Side-chain changes in a minibinder against a Cu-Zn superoxide dismutase

The starting design is an 88-residue minibinder that rests its first and third helices against a Cu-Zn family superoxide dismutase from Actinomycetes. All structures and binding outcomes here are computed predictions, with no affinity measurements behind them.

Target sequence: MHLLMAFALAASFAPAPGELISYDERVPAGARATVMVLPVAGRTAVALRVTGLLPHRDYGTHAHVNPCGPKPEDAGPHYQNVPDPVSPSTDPSFANPRNEIWLDFTTDGRGRGIAHTVVPWQFTDRRANSIVLHAERTHTEPGHAGTAGARLGCLTVRF

Starting binder sequence: MDKKKRKKIIKQFQKSYEFFKILYTMMLDNDVVSKEDKKELKKQLKEMEKLRKKLKKNGGGNFNPDEVKEFLYNFLDVFFDIAARIQR

The predicted pose of the binder on its target:
């Protein structure tokens, strides 16, 4: 029924705002993020807005498997549509912006950031449950692919 | 501003334009979005197209990169505000 499908799509537009859990001063207390996750014809579109960060700074940002916890590592690894059997995953055939959700951004002079991406898959049984901000831009070279340095902040978001 | 940096900003804007056009189109096709909010979405899409045309011209080399970034932030804000409203 078109009405039921329209209601389900409206619920899918729900933004997930929240204060970032901070693990480091590079994510100041009071920094906030809003994430929107939208299924689009076999793809997933993701938009991110962040405020209250340090100005003119690069942040690597990824979807992670687990919800945030008191420790940075509690969020677990990057979410991958096709999981790498090797952990930690640094093989660029798995750790890449088509198989993972990467939302890197550079903040403006007011400490604001925006990012967006579209991945060529949709969530089914497994889901990502957080986004994590890292100290560095996400690396792409073999042996380092997907790495972005220390985990600085986290927002629990069910993708 | 040098030519390389200008080209990079234009490329980044074009990528954002395509992404936001998808988002706005999905919202405009959704019956739960109010007439007032659809009018605002159409207005924002029109302004985004004006900026796209401005940046496409070679004379776009005189554009202000802070103005482009501010425009994209405002686009995202409008989208998120409307999305939050229809969640009710």
């Amino acid at each position: 029924m078109h009405l039921l499908m329209a209601f389900a799509l409206a619920a899918s537009f729900a933004p997930a705002p929240g204060e970032l859990i901070s693990y480091d001063e590079r994510v100041p207390a009071g920094a906030r993020a809003t994430v929107m996750v939208l299924p689009v014809a076999g793809r997933t579109a993701v938009a991110l807005r962040v405020t209250g960060l340090l100005p003119h700074r690069d942040y690597g940002t990824h979807a992670h498997v687990n919800p945030c916890g008191p420790k940075p590592e509690d969020a677990g690894p990057h979410y991958q549509n096709v999981p790498d059997p090797v952990s930690p995953s640094t093989d660029p055939s798995f750790a890449n912006p088509r198989n993972e959700i990467w939302l890197d951004f550079t903040t403006d002079g007011r400490g604001r950031g925006i990012a967006h991406t579209v991945v060529p898959w949709q969530f089914t049984d497994r889901r990502a449950n957080s986004i994590v901000l890292h100290a560095e831009r996400t690396h792409t070279e073999p042996g380092h692919a997907g790495t972005a340095g220390a985990r600085l902040g986290c927002l629990t978001v069910r993708f | 501003m040098d030519k390389k940096k200008r080209k990079k900003i234009i490329k980044q804007f074009q990528k954002s334009y395509e992404f936001f056009k998808i988002l706005y189109t999905m919202m405009l096709d959704n019956d739960v979005v109010s007439k007032e909010d659809k009018k605002e979405l159409k207005k924002q899409l029109k302004e985004m197209e004006k900026l796209r045309k401005k940046l496409k011209k070679n004379g776009g080399g005189n554009f202000n990169p802070d103005e482009v970034k501010e425009f994209l932030y405002n686009f995202l804000d409008v989208f998120f505000d409307i999305a939050a409203r229809i969640q009710r």

From the binder's first helix, F19 lies across the target's A45, V46, A47, H116 and V118, S16 hydrogen bonds to target H116, and M26 and M27 meet F13 on a target helix. From the third helix, Y73 and L76 cover target I114, while F79, F80 and A83 gather around target M36. Binder E70 forms salt bridges with the target's R110 and R112, and binder D77 forms one with target R49.

Each mutant is made from, and compared with, the best design so far, called the parent. Changes always refer to binder residues.

E70->R renders the binder neither more nor less potent in the prediction. This third-helix glutamate pairs with target R110 and R112, whereas arginine carries their own charge and finds no lasting partner. Binder Y73 also loses target G113, but new contacts appear elsewhere, including binder I22 with target V40 and binder F79 with target F13. Either these compensate or the salt bridges contribute little. The parent stays.

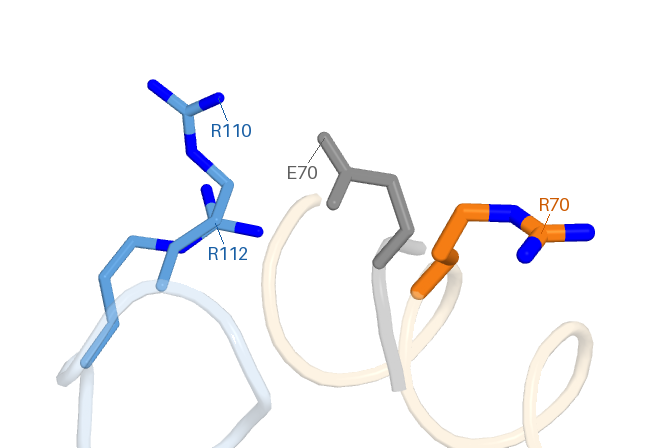
E70->R beside target R110 and R112, with the old side chain in gray, the new one in orange and target residues in blue. Dashes in these pictures mark polar contacts in a single prediction; the text counts only contacts that most of the models share.

Predicted binding after F19->W is much weaker. The phenylalanine covers a largely nonpolar patch of target strands, including A47, H116 and V118, and with tryptophan the binder can no longer be placed reliably. The larger double ring probably does not fit between the helix and the sheet. The change is dropped.

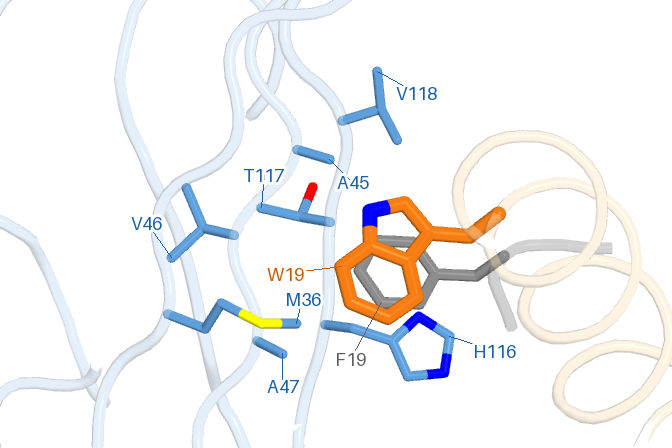
F19->W among target M36, A45, A47, H116 and V118.

The computed effect of I22->M + D66->E on binding is positive. In the first helix, I22 only grazes target V40, while the longer, more flexible methionine settles against it. Position 66, in the third helix, has no persistent target contact with either acid. Binder F79 also gains target F13, and binder L23 loses target L38. Better nonpolar contact is a plausible explanation, but neither change is tested alone. This mutant becomes the parent.

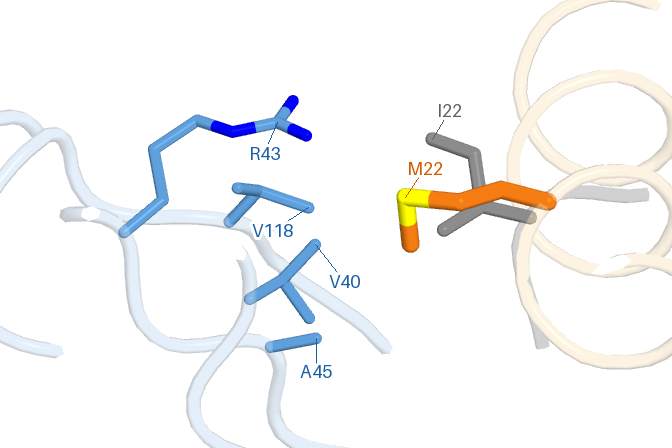
I22->M near target V40, R43, A45 and V118.

F19->V + D77->T is predicted to render the binder far less potent. No dependable binding arrangement emerges. Valine is probably too short to span the patch that F19 covers, and neutral threonine cannot reproduce the salt bridge from D77 to target R49. Either loss could be responsible, and the parent is kept.

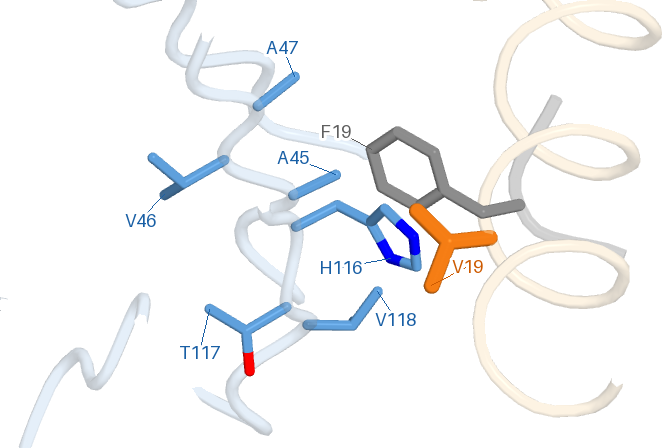
F19->V facing target A45, A47, H116 and V118.

Binding after Y73->N is modelled as weaker. The tyrosine lies along target R112, G113 and I114 and hydrogen bonds to the R112 backbone. Asparagine still touches R112 and finds a hydrogen bond to target D108, but gives up the rest. Although binder L72 picks up I114, a small polar group seems a poor substitute for the broad ring. Tyrosine stays.

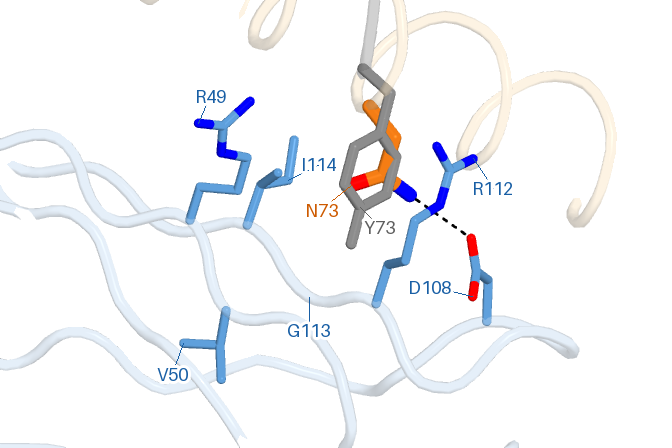
Y73->N near target D108, R112, G113 and I114.

The predicted effect of F19->V + A83->G is strongly negative, and the binder's position again becomes uncertain. Besides shrinking F19, this mutant removes the third-helix methyl group that touches target F13 and P15, and glycine tends to destabilize helices. F19->V has now appeared in two unfavorable pairs, which casts suspicion on it without clearing its partners. Neither change is kept.

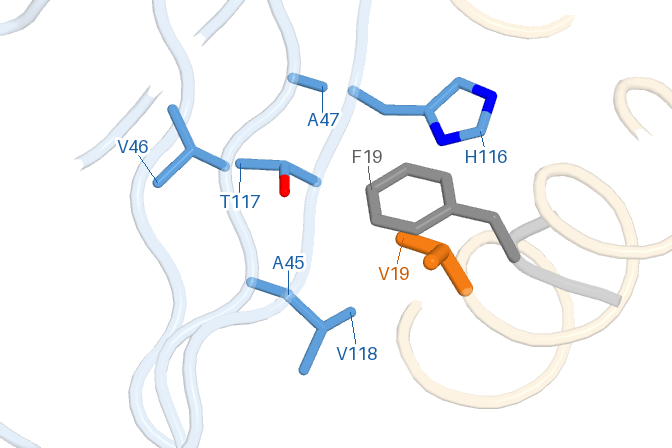
F19->V against the target strands bearing A45, A47, H116 and V118.

M22->W + D77->E renders the binder much less potent in the model. Locally, little looks amiss: tryptophan keeps target V40 and adds A45 and V118, glutamate keeps the salt bridge to target R49, and binder A83 gains target M36. However, binder M27, F79 and I86 all lose target F13. The longer side chains may shift the binder away from that ring, though the shift cannot be assigned to either one. Local gains need to be weighed against the whole interface. The parent is unchanged.

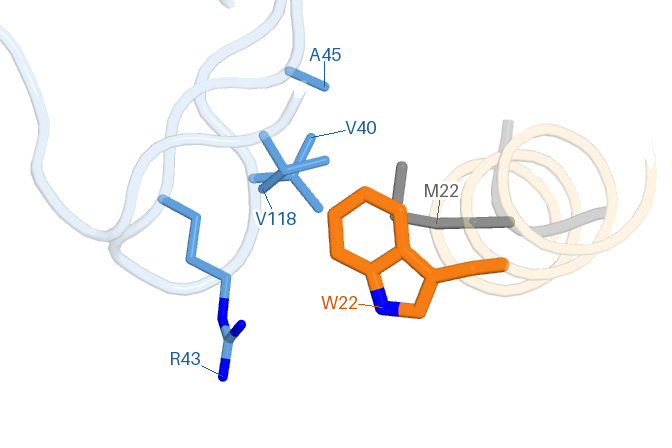
M22->W near target V40, R43, A45 and V118.

Binding after S16->T + D77->V is expected to be far weaker, with no trustworthy placement on the target. Threonine retains a hydroxyl, but its extra methyl could crowd the spot where S16 hydrogen bonds to target H116. Valine offers no charge to target R49, and both new residues branch close to the backbone, which suits helices poorly. These possible causes cannot be separated, and the pair is discarded.

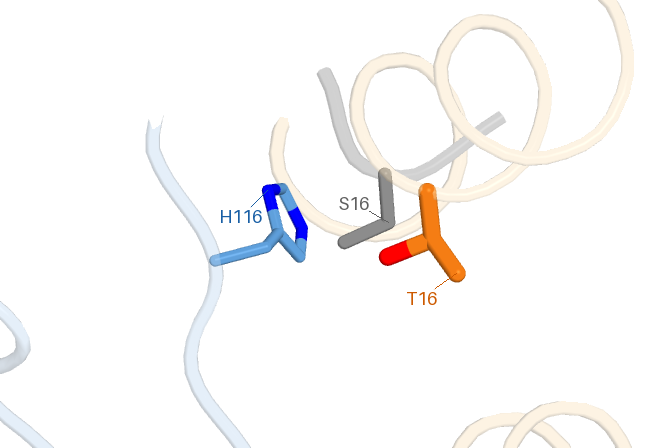
S16->T beside target H116, with the mutant laid onto the earlier design's pose.

The modelled effect of F19->G + R88->F is strongly negative. Once more, the complex is too uncertain for its contacts to be read. R88, at the binder's tip, has no regular target partner in the parent, so the likelier cause is removing the F19 ring and leaving glycine within a helix. The parent is retained.

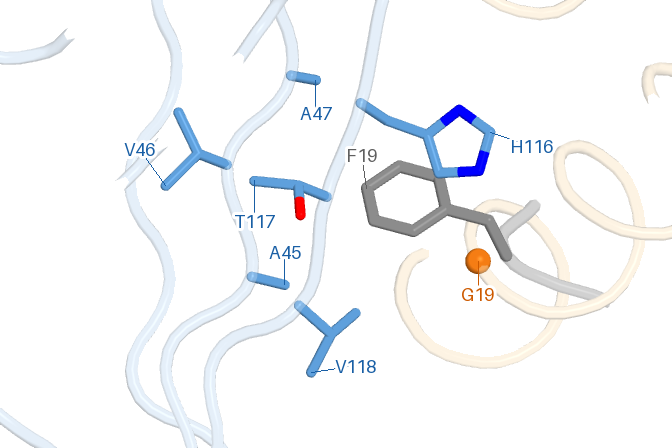
F19->G opposite target A45, A47, H116 and V118.

K69->D + R88->M leaves the binder's predicted potency about the same. In the parent, the third-helix K69 only brushes target T106 and T107. Aspartate just brushes target D108, and position 88 stays unengaged, while binder D77 rests more closely against target R49. Trading one marginal contact for another seems to matter little, and the parent stands.

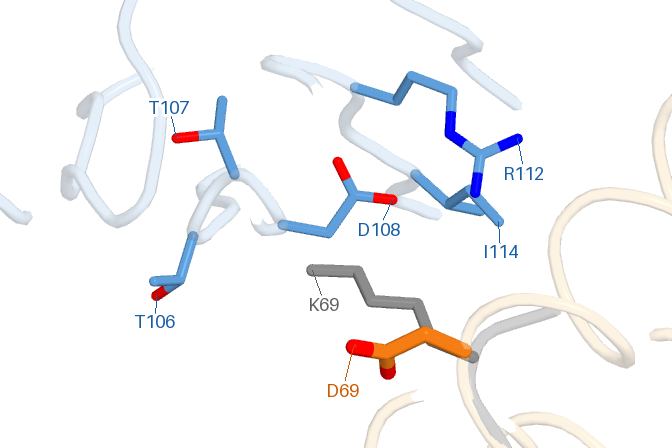
K69->D near target T106, T107 and D108.

Predicted binding after K69->H is stronger. Where lysine skims target T106 and T107, histidine both leans against target D108 and hydrogen bonds to it. Its compact ring can donate a hydrogen bond to a carboxylate, which aspartate normally cannot, and it is less mobile than lysine. That probably explains the gain, which belongs to this single change. The mutant becomes the new parent.

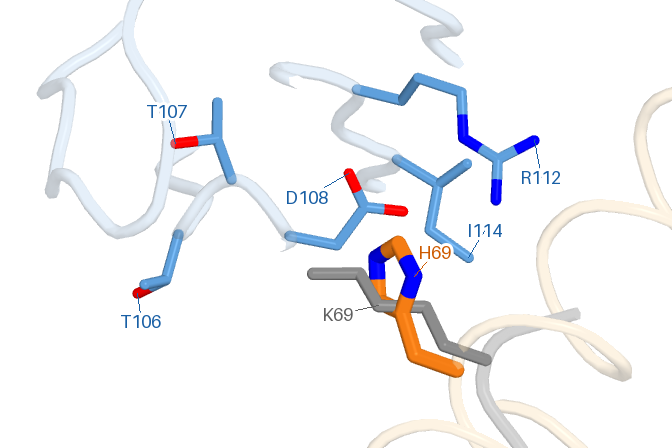
K69->H near target T106, T107 and D108.

The computed effect of M27->S is strongly negative. The methionine reaches from the first helix to target F13, whereas the short, polar serine makes no sustained target contact. Binder F79 loses F13 as well, suggesting that M27 supports a small hydrophobic cluster around that ring. Methionine is kept.

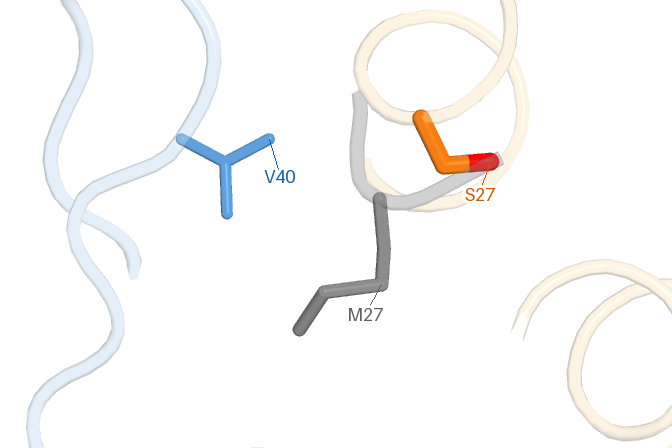
M27->S with target V40, showing the old binder laid onto the new pose.

Y73->F is predicted to make the binder neither more nor less potent. In the current parent, tyrosine contacts target R49, R112 and I114, and phenylalanine preserves these while adding T51. Taken with the asparagine result, this suggests that the ring matters and the hydroxyl is dispensable. With no clear gain, the parent stays.

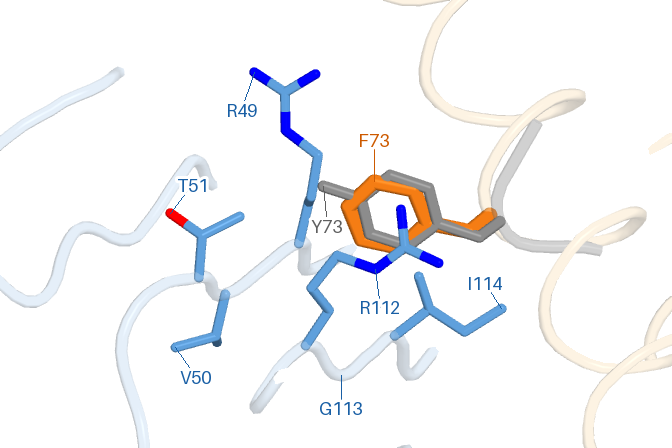
Y73->F among target R49, T51, R112 and I114.

Binding after S16->E + E70->A is computed to be weaker. Glutamate at 16 still hydrogen bonds to target H116 but loses serine's snug fit against it, and binder F19 slips off target A45. Alanine at 70 gives up the salt bridge to target R112, though it also removes a negative charge close to target D108. Since E70->R was tolerated in an earlier parent, position 16 is the more likely cause, but it is not isolated here. Both changes are dropped.

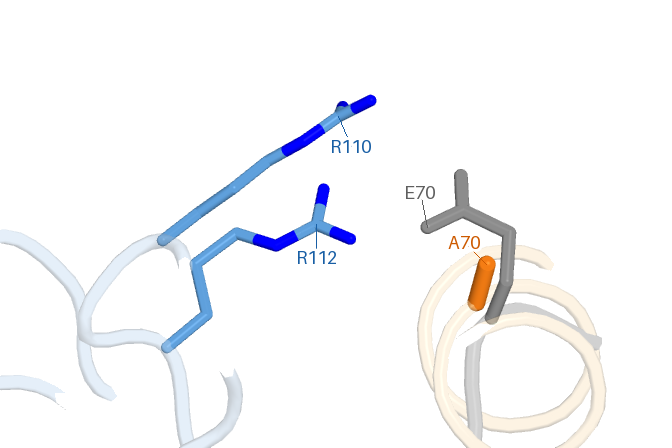
E70->A near target R110 and R112.

The predicted effect of D2->T is neutral. Position 2 lies in the loop at the start of the binder, where neither side chain engages the target, so the parent is kept.

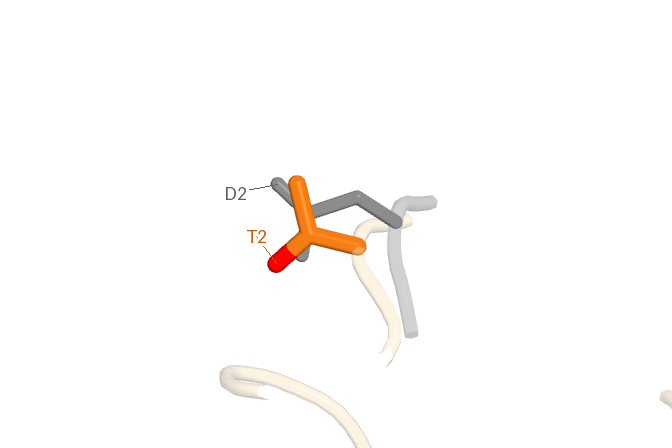
D2->T, with no target residue close enough to be drawn.

The best design carries I22->M + D66->E + K69->H. It is predicted to bind much more strongly than the starting design, and its interface is modelled with confidence.

Final binder sequence: MDKKKRKKIIKQFQKSYEFFKMLYTMMLDNDVVSKEDKKELKKQLKEMEKLRKKLKKNGGGNFNPEEVHEFLYNFLDVFFDIAARIQR

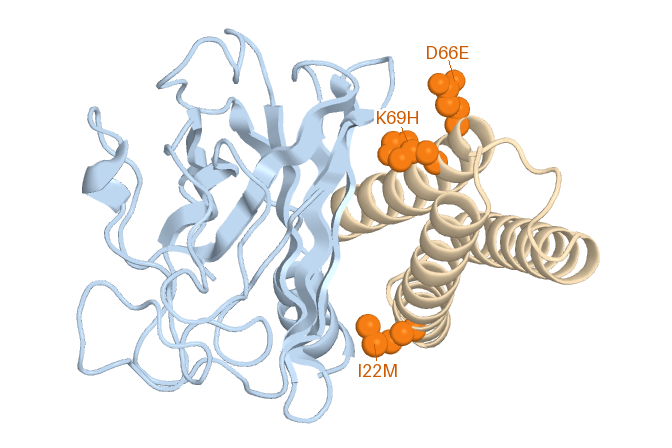
The whole final complex, with the target in pale blue, the binder in pale orange and the side chains that differ from the start as orange spheres.

For this target, the predictions favor a well-fitted nonpolar core. The binder does best with phenylalanine at 19 over the target's A45, A47, H116 and V118, and a long hydrophobic side chain at 27, joining F79, A83 and I86 around target F13. Position 73 calls for an aromatic ring, tyrosine or phenylalanine, beside target R112 and I114. Binder L76 and F80 fill out the interface, although neither is varied here.

Around that core, the predictions favor histidine at 69 facing target D108. They also support keeping serine at 16 against target H116 and aspartate at 77 against target R49, though these are only changed in pairs. Methionine at 22 is reasonable, but it arrives with E66, and its contact with target V40 is not a steady feature of the final model. The charge at 70 seems negotiable, and positions 2 and 88 show no useful contact. The changes to avoid are enlarging or shrinking F19, putting small polar residues at 27 or 73, and adding bulk that may draw the binder away from target F13.